A lysine at the very start of bacterial shikimate kinase marks this site, offering a binder both a positive charge and a long aliphatic stem beside a patch of hydrophobic side chains.

The target sequence: MKIILIIGFMGCGKTTYGKKIAERLSCNFVDLDNKIQEYSEMSISSIFEKFGENYFRTIEHKTFIKVLSDIKETTVIAAGGGIITNVANLKHIQNCLTVFLDIPWKYFEDRLPNLRETRPLIKSKTSKEIYELWLARKNYYNKYADLTIKITQNNNYEK

The starting design, a 76-residue minibinder: MSLEEEFLRDLVRFADGEIDEEEFHRRWDWEKVREILKNIDVPNFEILYDFFVEELISPSEFLRSSGGLARRLLRR

Computed backbone of the complex, before any changes:
Amino acid sequence: MKIILIIGFMGCGKTTYGKKIAERLSCNFVDLDNKIQEYSEMSISSIFEKFGENYFRTIEHKTFIKVLSDIKETTVIAAGGGIITNVANLKHIQNCLTVFLDIPWKYFEDRLPNLRETRPLIKSKTSKEIYELWLARKNYYNKYADLTIKITQNNNYEK
Amino acid sequence: MSLEEEFLRDLVRFADGEIDEEEFHRRWDWEKVREILKNIDVPNFEILYDFFVEELISPSEFLRSSGGLARRLLRR
Repeated sequence: MKIILIIGFMGCGKTTYGKKIAERLSCNFVDLDNKIQEYSEMSISSIFEKFGENYFRTIEHKTFIKVLSDIKETTVIAAGGGIITNVANLKHIQNCLTVFLDIPWKYFEDRLPNLRETRPLIKSKTSKEIYELWLARKNYYNKYADLTIKITQNNNYEK
Repeated sequence: MSLEEEFLRDLVRFADGEIDEEEFHRRWDWEKVREILKNIDVPNFEILYDFFVEELISPSEFLRSSGGLARRLLRR
């Protein structure tokens, strides 16, 4: 069973790029955040607001495990940016071929106002705090990625 | 040392920049690479090979990423 896990910071184009990979390899595609919302019957924003981040990470983990157990053919999974921060996920991530979409800080920096308003994790963070989060997570992505795809300056993966 | 272990160590040497692609292929041509990867039977090598065949990654990107997997296998 072949599992391809797309990781990267929020707004890096995981869904768009993951769909392209799935089309090229003629295999299935799953967006993990959509599965979280489907199984919980709540938006991710509502989960954060009502129950907080620790609860979200628990639901994220349980959803990830269920998706992995339900897969019957080669599948590309686009995961949320925090998937690699929960220790419970790491052994499962190591059984996937993990692809890091490495986007320069400048692309993310240009999108911060919109991301801050739509992403509960960073809604109340300063630009400096978000940069430090991005740096810290990039270390995790590099550590667990089997393959890194660098997004160039004029790449248009916004969706 | 087994042939597979020698192959894995040379993948690591390539990924570390100790040898280049031409030097790697003097010992391990693509036919031999395919056969050894089949014998090792690790799913992530198969996925990387599919990425390479579908031209999603270059030959050198395939070898470099395979070197990362090889390093993890050799630590065991």

The binder's fourth helix lies across the target's Lys2, Ile4, Leu97 and Leu147. The following loop reaches target Arg24, and the fifth helix meets target Asp146. All structures and binding changes here are computational predictions, not observations. Each variant is made from, and compared with, the best design so far, called the parent.

## Variant 1: E46D

The binder's Glu46, on helix 4, rests against target Lys2. E46D leaves the design an equally good binder in the prediction. The shorter aspartate forms a salt bridge with that lysine, apparently an even trade for the packing, and the parent is kept.

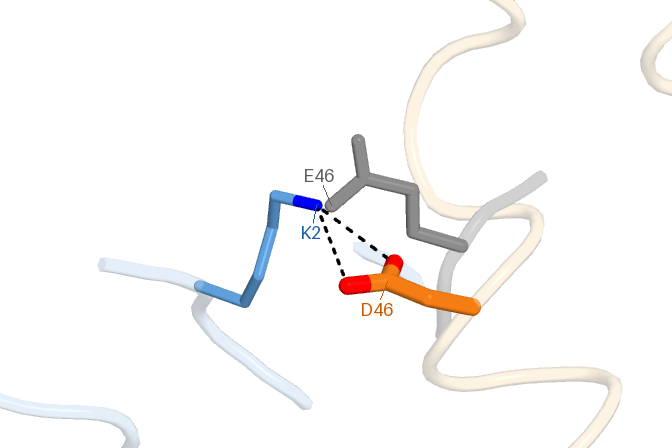
E46D beside target Lys2, with the old side chain gray, the new one orange and the target blue. Throughout, dashed lines are the polar contacts of just the one model drawn; a bond that most other predictions lack is treated as absent in the text.

## Variant 2: N44D

Asn44, on the same binder helix, hydrogen-bonds to the backbone of target Cys96 and Leu97 and leans on Leu97. What N44D does, basically, is reduce predicted binding. Aspartate still touches Leu97 and pairs with target Lys2, but the backbone bonds disappear and the binder shifts. Its side chain cannot donate hydrogen bonds as the amide does, which probably explains the loss.

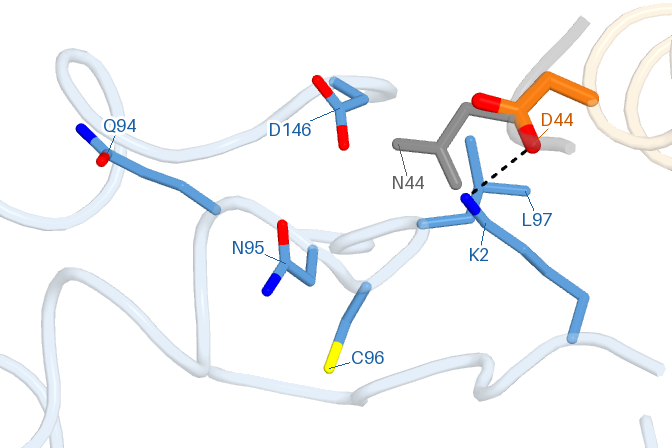
N44D with target Lys2, Cys96 and Leu97.

## Variant 3: E55G and E61S

The binder's Glu55, in the loop, only grazes target Arg24, while Glu61 on helix 5 has no lasting contact. Once E55G and E61S are made, the binder is expected to grip the target more tightly than the parent does. Gly55 hydrogen-bonds through its backbone to target Lys159, and Ser61 bonds to that lysine's backbone. Smaller residues may let it approach, though neither replacement can be credited alone. Both are carried forward.

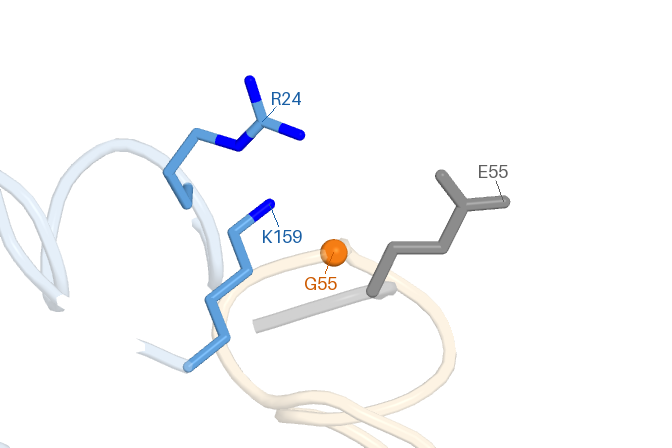
E55G with target Arg24 and Lys159.

## Variant 4: L56F

Leu56, in the binder's loop, sits against Arg24 and Leu25 on a target helix. L56F leaves this design a much weaker predicted binder. The ring reaches target Ile21, Arg24 and Tyr157, while binder Glu46 and Asp50 lose target Lys2 and binder Glu54 loses Leu25. In this parent, fitting the ring seems to disturb helix 4.

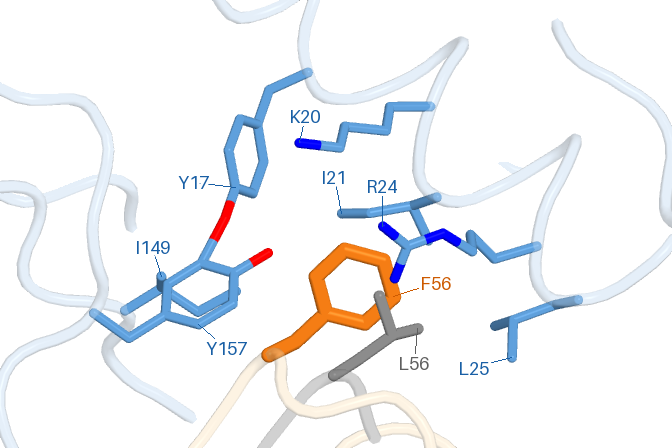
L56F among target Ile21, Arg24, Leu25 and Tyr157.

## Variant 5: L56E

The same leucine, touching target Arg24 and Leu25, now becomes an acid. The effect of L56E is to reduce modelled binding. Glutamate makes salt bridges with target Lys20 and Arg24 and touches Ile21, but binder positions 51, 54 and 56 all let go of Leu25. Exposed ion pairs probably repay little of the lost hydrophobic packing.

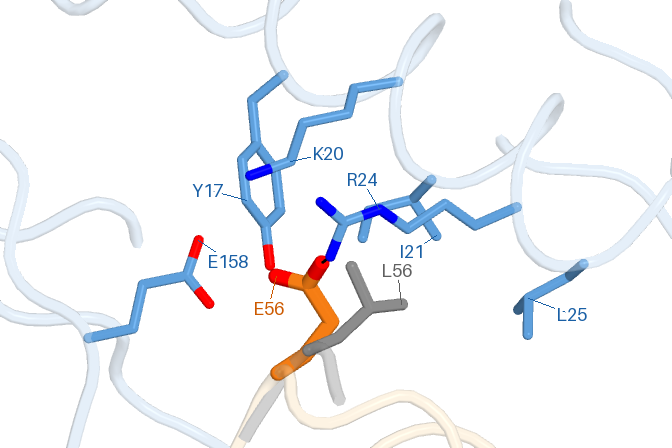
L56E with target Lys20, Ile21, Arg24 and Leu25.

## Variant 6: E54Y

The binder's Glu54 ends helix 4, contacting target Leu25 and making a backbone hydrogen bond to Arg24 in the starting design. Once E54Y is made, the binder is predicted to hold on more loosely than the parent. Tyrosine retains Leu25 but lacks the hydrogen bond, so its bulk may displace the backbone without finding a new partner.

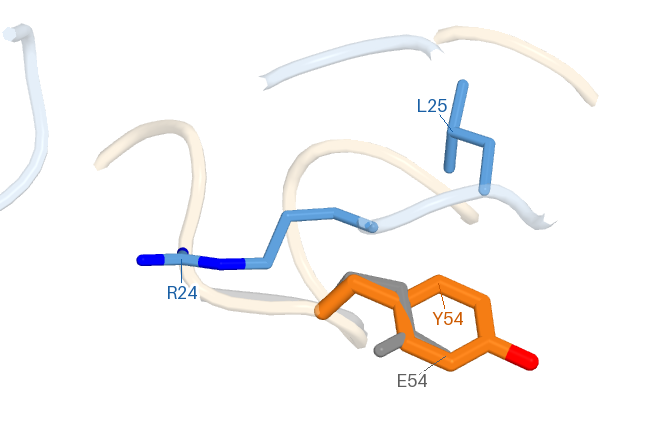
E54Y beside target Arg24 and Leu25.

## Variant 7: F51M

Phe51, on the binder's helix 4, spans the target's hydrophobic patch of Ile4, Ile21, Leu25, Val99 and Leu147. F51M leaves the design a stronger binder by computation, and it becomes the parent. Methionine's only steady partner here is Leu147, so the contacts do not explain the gain. Perhaps a flexible chain fits with less strain than a rigid ring.

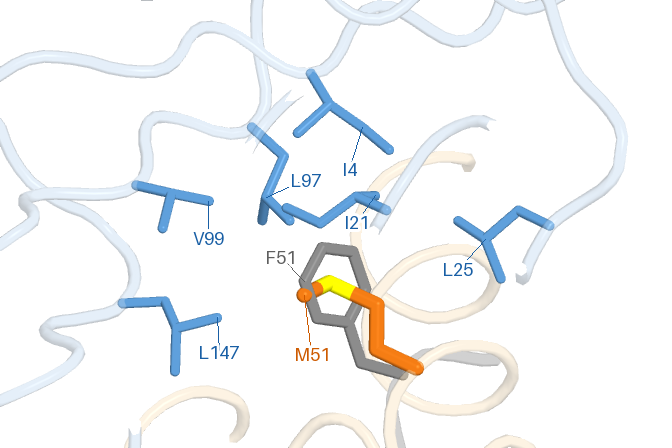
F51M facing target Ile4, Ile21, Leu25, Val99 and Leu147.

## Variant 8: L48I and S65N

The binder's Leu48, on helix 4, covers target Leu97 and Leu147, and its Ser65, on helix 5, bonds to the backbone of target Asp146. What L48I and S65N do together is cut predicted binding sharply. Ile48 keeps only Leu147, while Asn65 touches Leu147 and bonds to the backbone of target Thr148. The binder moves, gaining contacts around its loop but losing some with target Lys2 and Cys96. Either replacement could drive the shift.

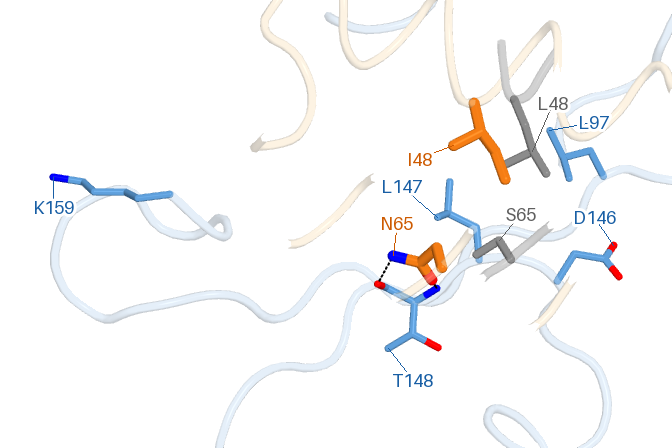
L48I and S65N with target Leu97, Asp146, Leu147 and Thr148.

## Variant 9: L56F

In the Met51 parent, binder Leu56 touches target Ile21, Arg24 and Leu25. With L56F made, the modelled grip is far looser than the parent's. The ring meets target Tyr17, Lys20, Ile21 and Arg24 but leaves Leu25, and binder Asn44 loses its bond to target Cys96. Again the disturbance appears to travel along helix 4.

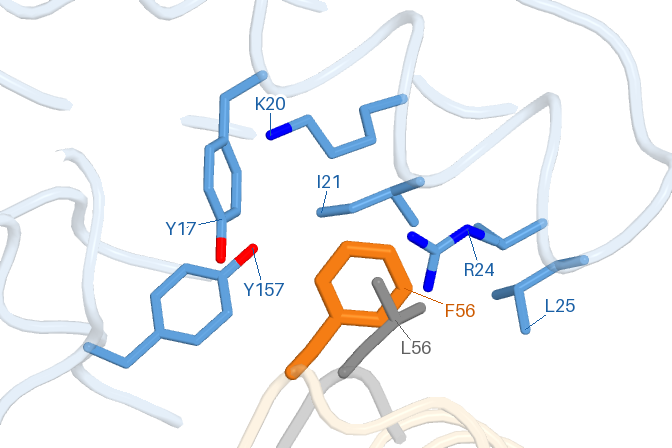
L56F among target Tyr17, Lys20, Ile21, Arg24 and Leu25.

## Variant 10: P43A and I47V

On the binder's helix 4, Pro43 brushes target Met1 and Lys2, and Ile47 lies against target Lys2, Ile4 and Leu97. P43A and I47V leave the design a weaker predicted binder. Both new residues keep the same neighbours, so the contacts give no explanation. Proline may help start the helix, and valine is a poor helix former, but their effects cannot be separated here.

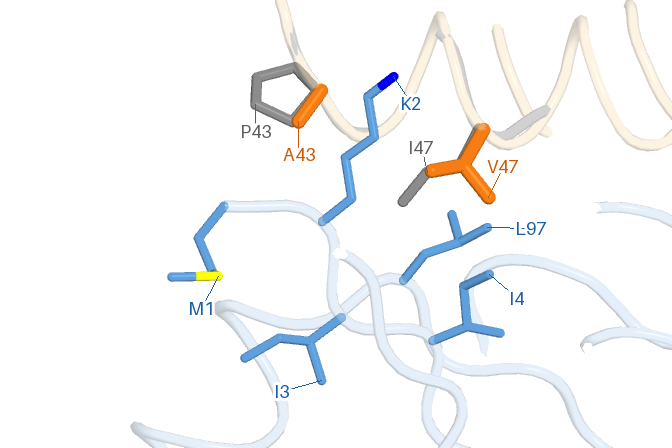
P43A and I47V with target Met1, Lys2, Ile4 and Leu97.

## Variant 11: I47A

Binder Ile47, against target Lys2, Ile4 and Leu97, is now trimmed to a methyl group. What I47A does is boost computed binding, giving a new parent. Alanine keeps those partners. Binder Pro43 settles onto target Met1 and Lys2, and binder Asn44 gains a bond to the backbone of target Gln94, although it leaves Leu97 and binder Glu46 loses a salt bridge to Lys2. A small, helix-favoring residue plausibly lets this end sit closer.

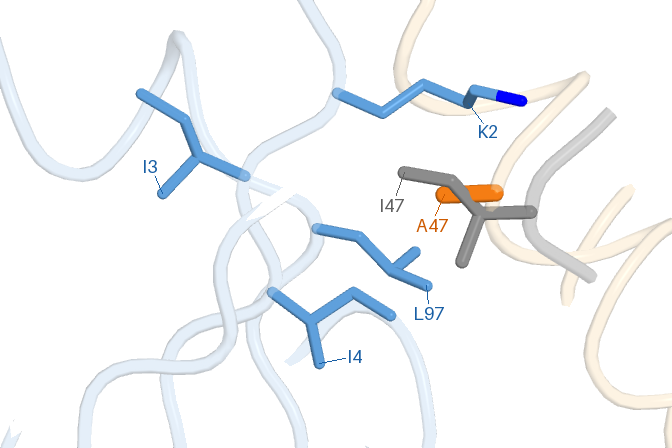
I47A facing target Lys2, Ile4 and Leu97.

## Variant 12: D29S

Asp29 lies in a binder loop with no steady target contact. Once D29S is made, the binder is expected to grip about as tightly as the parent. Serine also stays clear of the target, and a lost contact between binder Leu56 and target Leu25 seems to cost little. The parent stands.

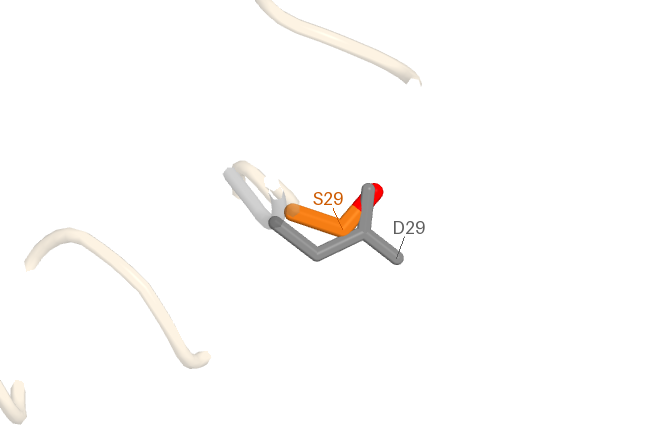
D29S, with no target residue near enough to draw.

## Variant 13: A15K

Ala15, on the binder's first helix, is also off the interface. A15K leaves the design a weaker binder in the model. Lysine finds no target partner, yet binder Pro43 loses target Met1 and binder Asn44 loses target Gln94. The effect is presumably indirect, perhaps through the packing of the binder's own helices.

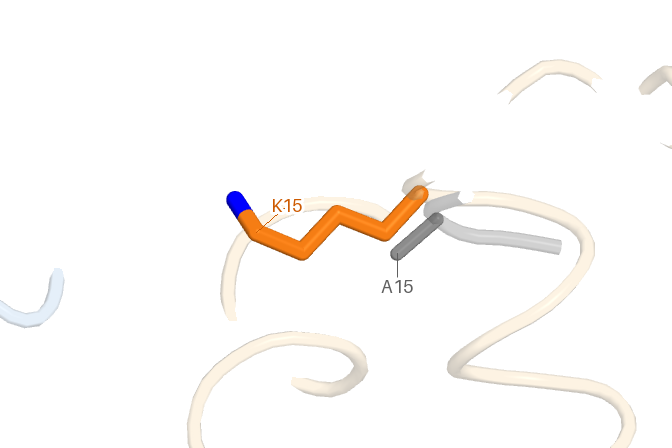
A15K, with no target residue in range.

## Variant 14: E54D and G55L

Binder Glu54 touches target Leu25, and binder Gly55 makes its backbone bond to target Lys159. What E54D and G55L do is greatly reduce predicted binding. The binder can no longer be placed reliably, so new contacts cannot be read. Leucine may crowd a turn suited to glycine, or aspartate may fall short of Leu25.

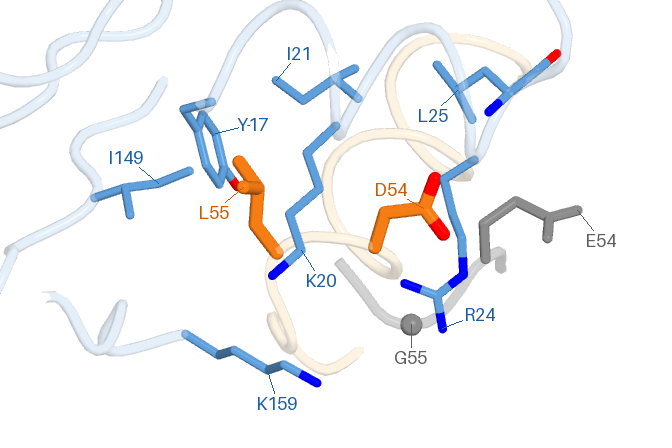
E54D and G55L laid onto the parent's pose, near target Arg24, Leu25 and Lys159.

## Variant 15: L48I and R72K

Binder Leu48 contacts target Leu97 and Leu147, while Arg72, on the binder's helix 5, forms a salt bridge with target Asp146. After L48I and R72K, the binder is predicted to grip far more loosely than the parent. Lysine preserves the bridge, but Ile48 keeps only Leu97, and binder Asn44 slips from target Gln94 toward Leu97. In both variants containing it, Ile48 reaches just one of the leucines, which casts suspicion on its branching without isolating it.

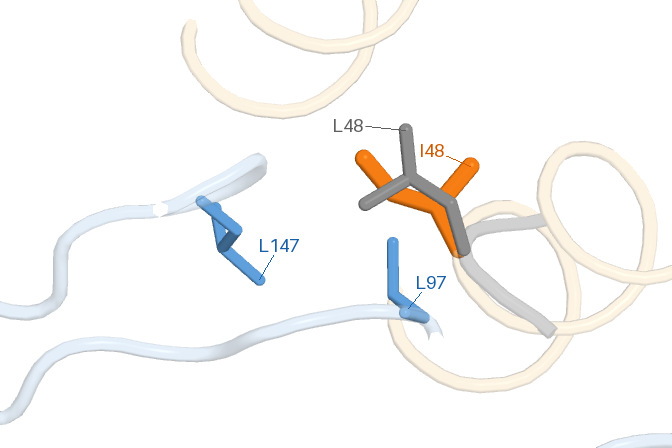
L48I with target Leu97 and Leu147.

## Variant 16: S65A and L69I

On the binder's helix 5, Ser65 bonds to the backbone of target Asp146 and touches target Leu147, while Leu69 rests on Asp146. S65A and L69I leave the design about as good a predicted binder, and neither is kept. Ala65 retains Leu147 without the hydrogen bond, and Ile69 merely skims target Leu97. The lost contacts seem dispensable, unless the replacements offset each other.

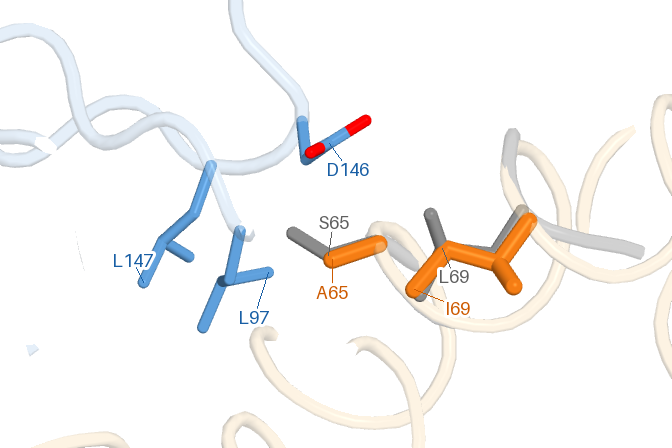
S65A and L69I near target Leu97, Asp146 and Leu147.

## Variant 17: L56F and S65A

Binder Leu56 lies on target Ile21, Arg24 and Leu25, and binder Ser65 engages target Asp146 and Leu147. What L56F and S65A do, basically, is leave modelled binding as it was, so the parent stays. The ring meets target Tyr17, Lys20, Ile21 and Arg24, and Ala65 hardly reaches the target. Binder Asp50 and Met51 pick up target Leu25 and Val99, respectively. Ala47, Ala65 or both may give the binder freedom to accommodate the ring.

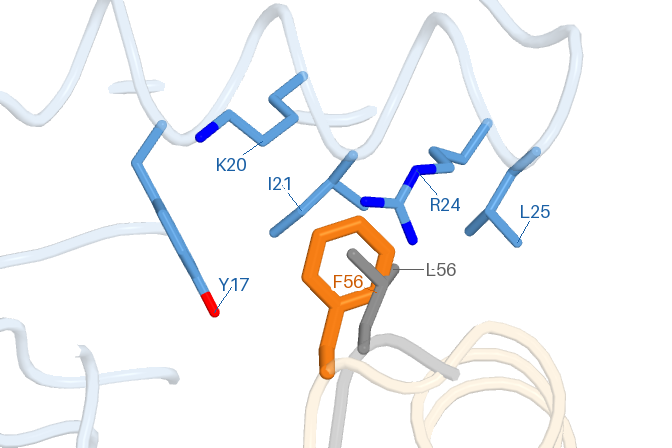
L56F with target Tyr17, Lys20, Ile21, Arg24 and Leu25.

## What the target wants

The best design is variant 11, carrying I47A, F51M, E55G and E61S. It is predicted to bind far better than the start, with a confidently modelled interface.

Its sequence: MSLEEEFLRDLVRFADGEIDEEEFHRRWDWEKVREILKNIDVPNFEALYDMFVEGLISPSSFLRSSGGLARRLLRR

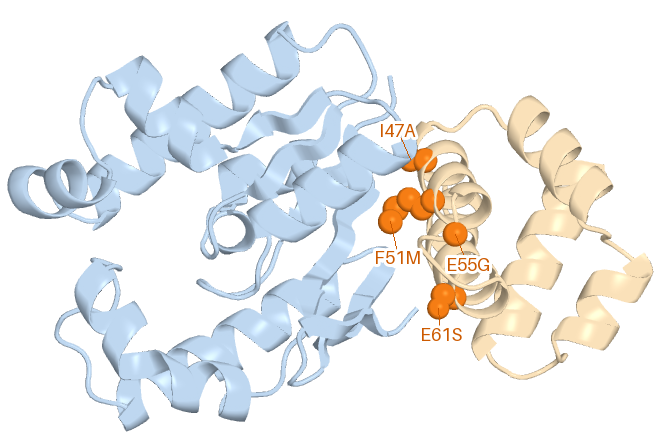
The final complex, with the target pale blue, the binder pale orange and side chains changed from the start as orange spheres.

The predictions favor a binder helix with compact or flexible nonpolar side chains over target Ile4, Ile21, Leu97 and Leu147: alanine at 47, leucine at 48 and methionine at 51. Around them, binder Pro43 and Asp50 hold target Lys2, and the amide of binder Asn44 bonds to the target's backbone.

Further along the binder, they favor glutamate at 54, the small Gly55 and Ser61 together at target Lys159, and leucine at 56 against the target helix. Binder Arg72 pairs with target Asp146, while positions 65 and 69 tolerate alanine and isoleucine together.

They disfavor acids at binder positions 44 and 56, despite the new salt bridges, as well as tyrosine at 54 and lysine at 15. Both pairs containing L48I fare poorly, as do P43A with I47V and E54D with G55L. Phenylalanine at 56 is costly in two settings and merely tolerated in another, so leucine remains the safer choice.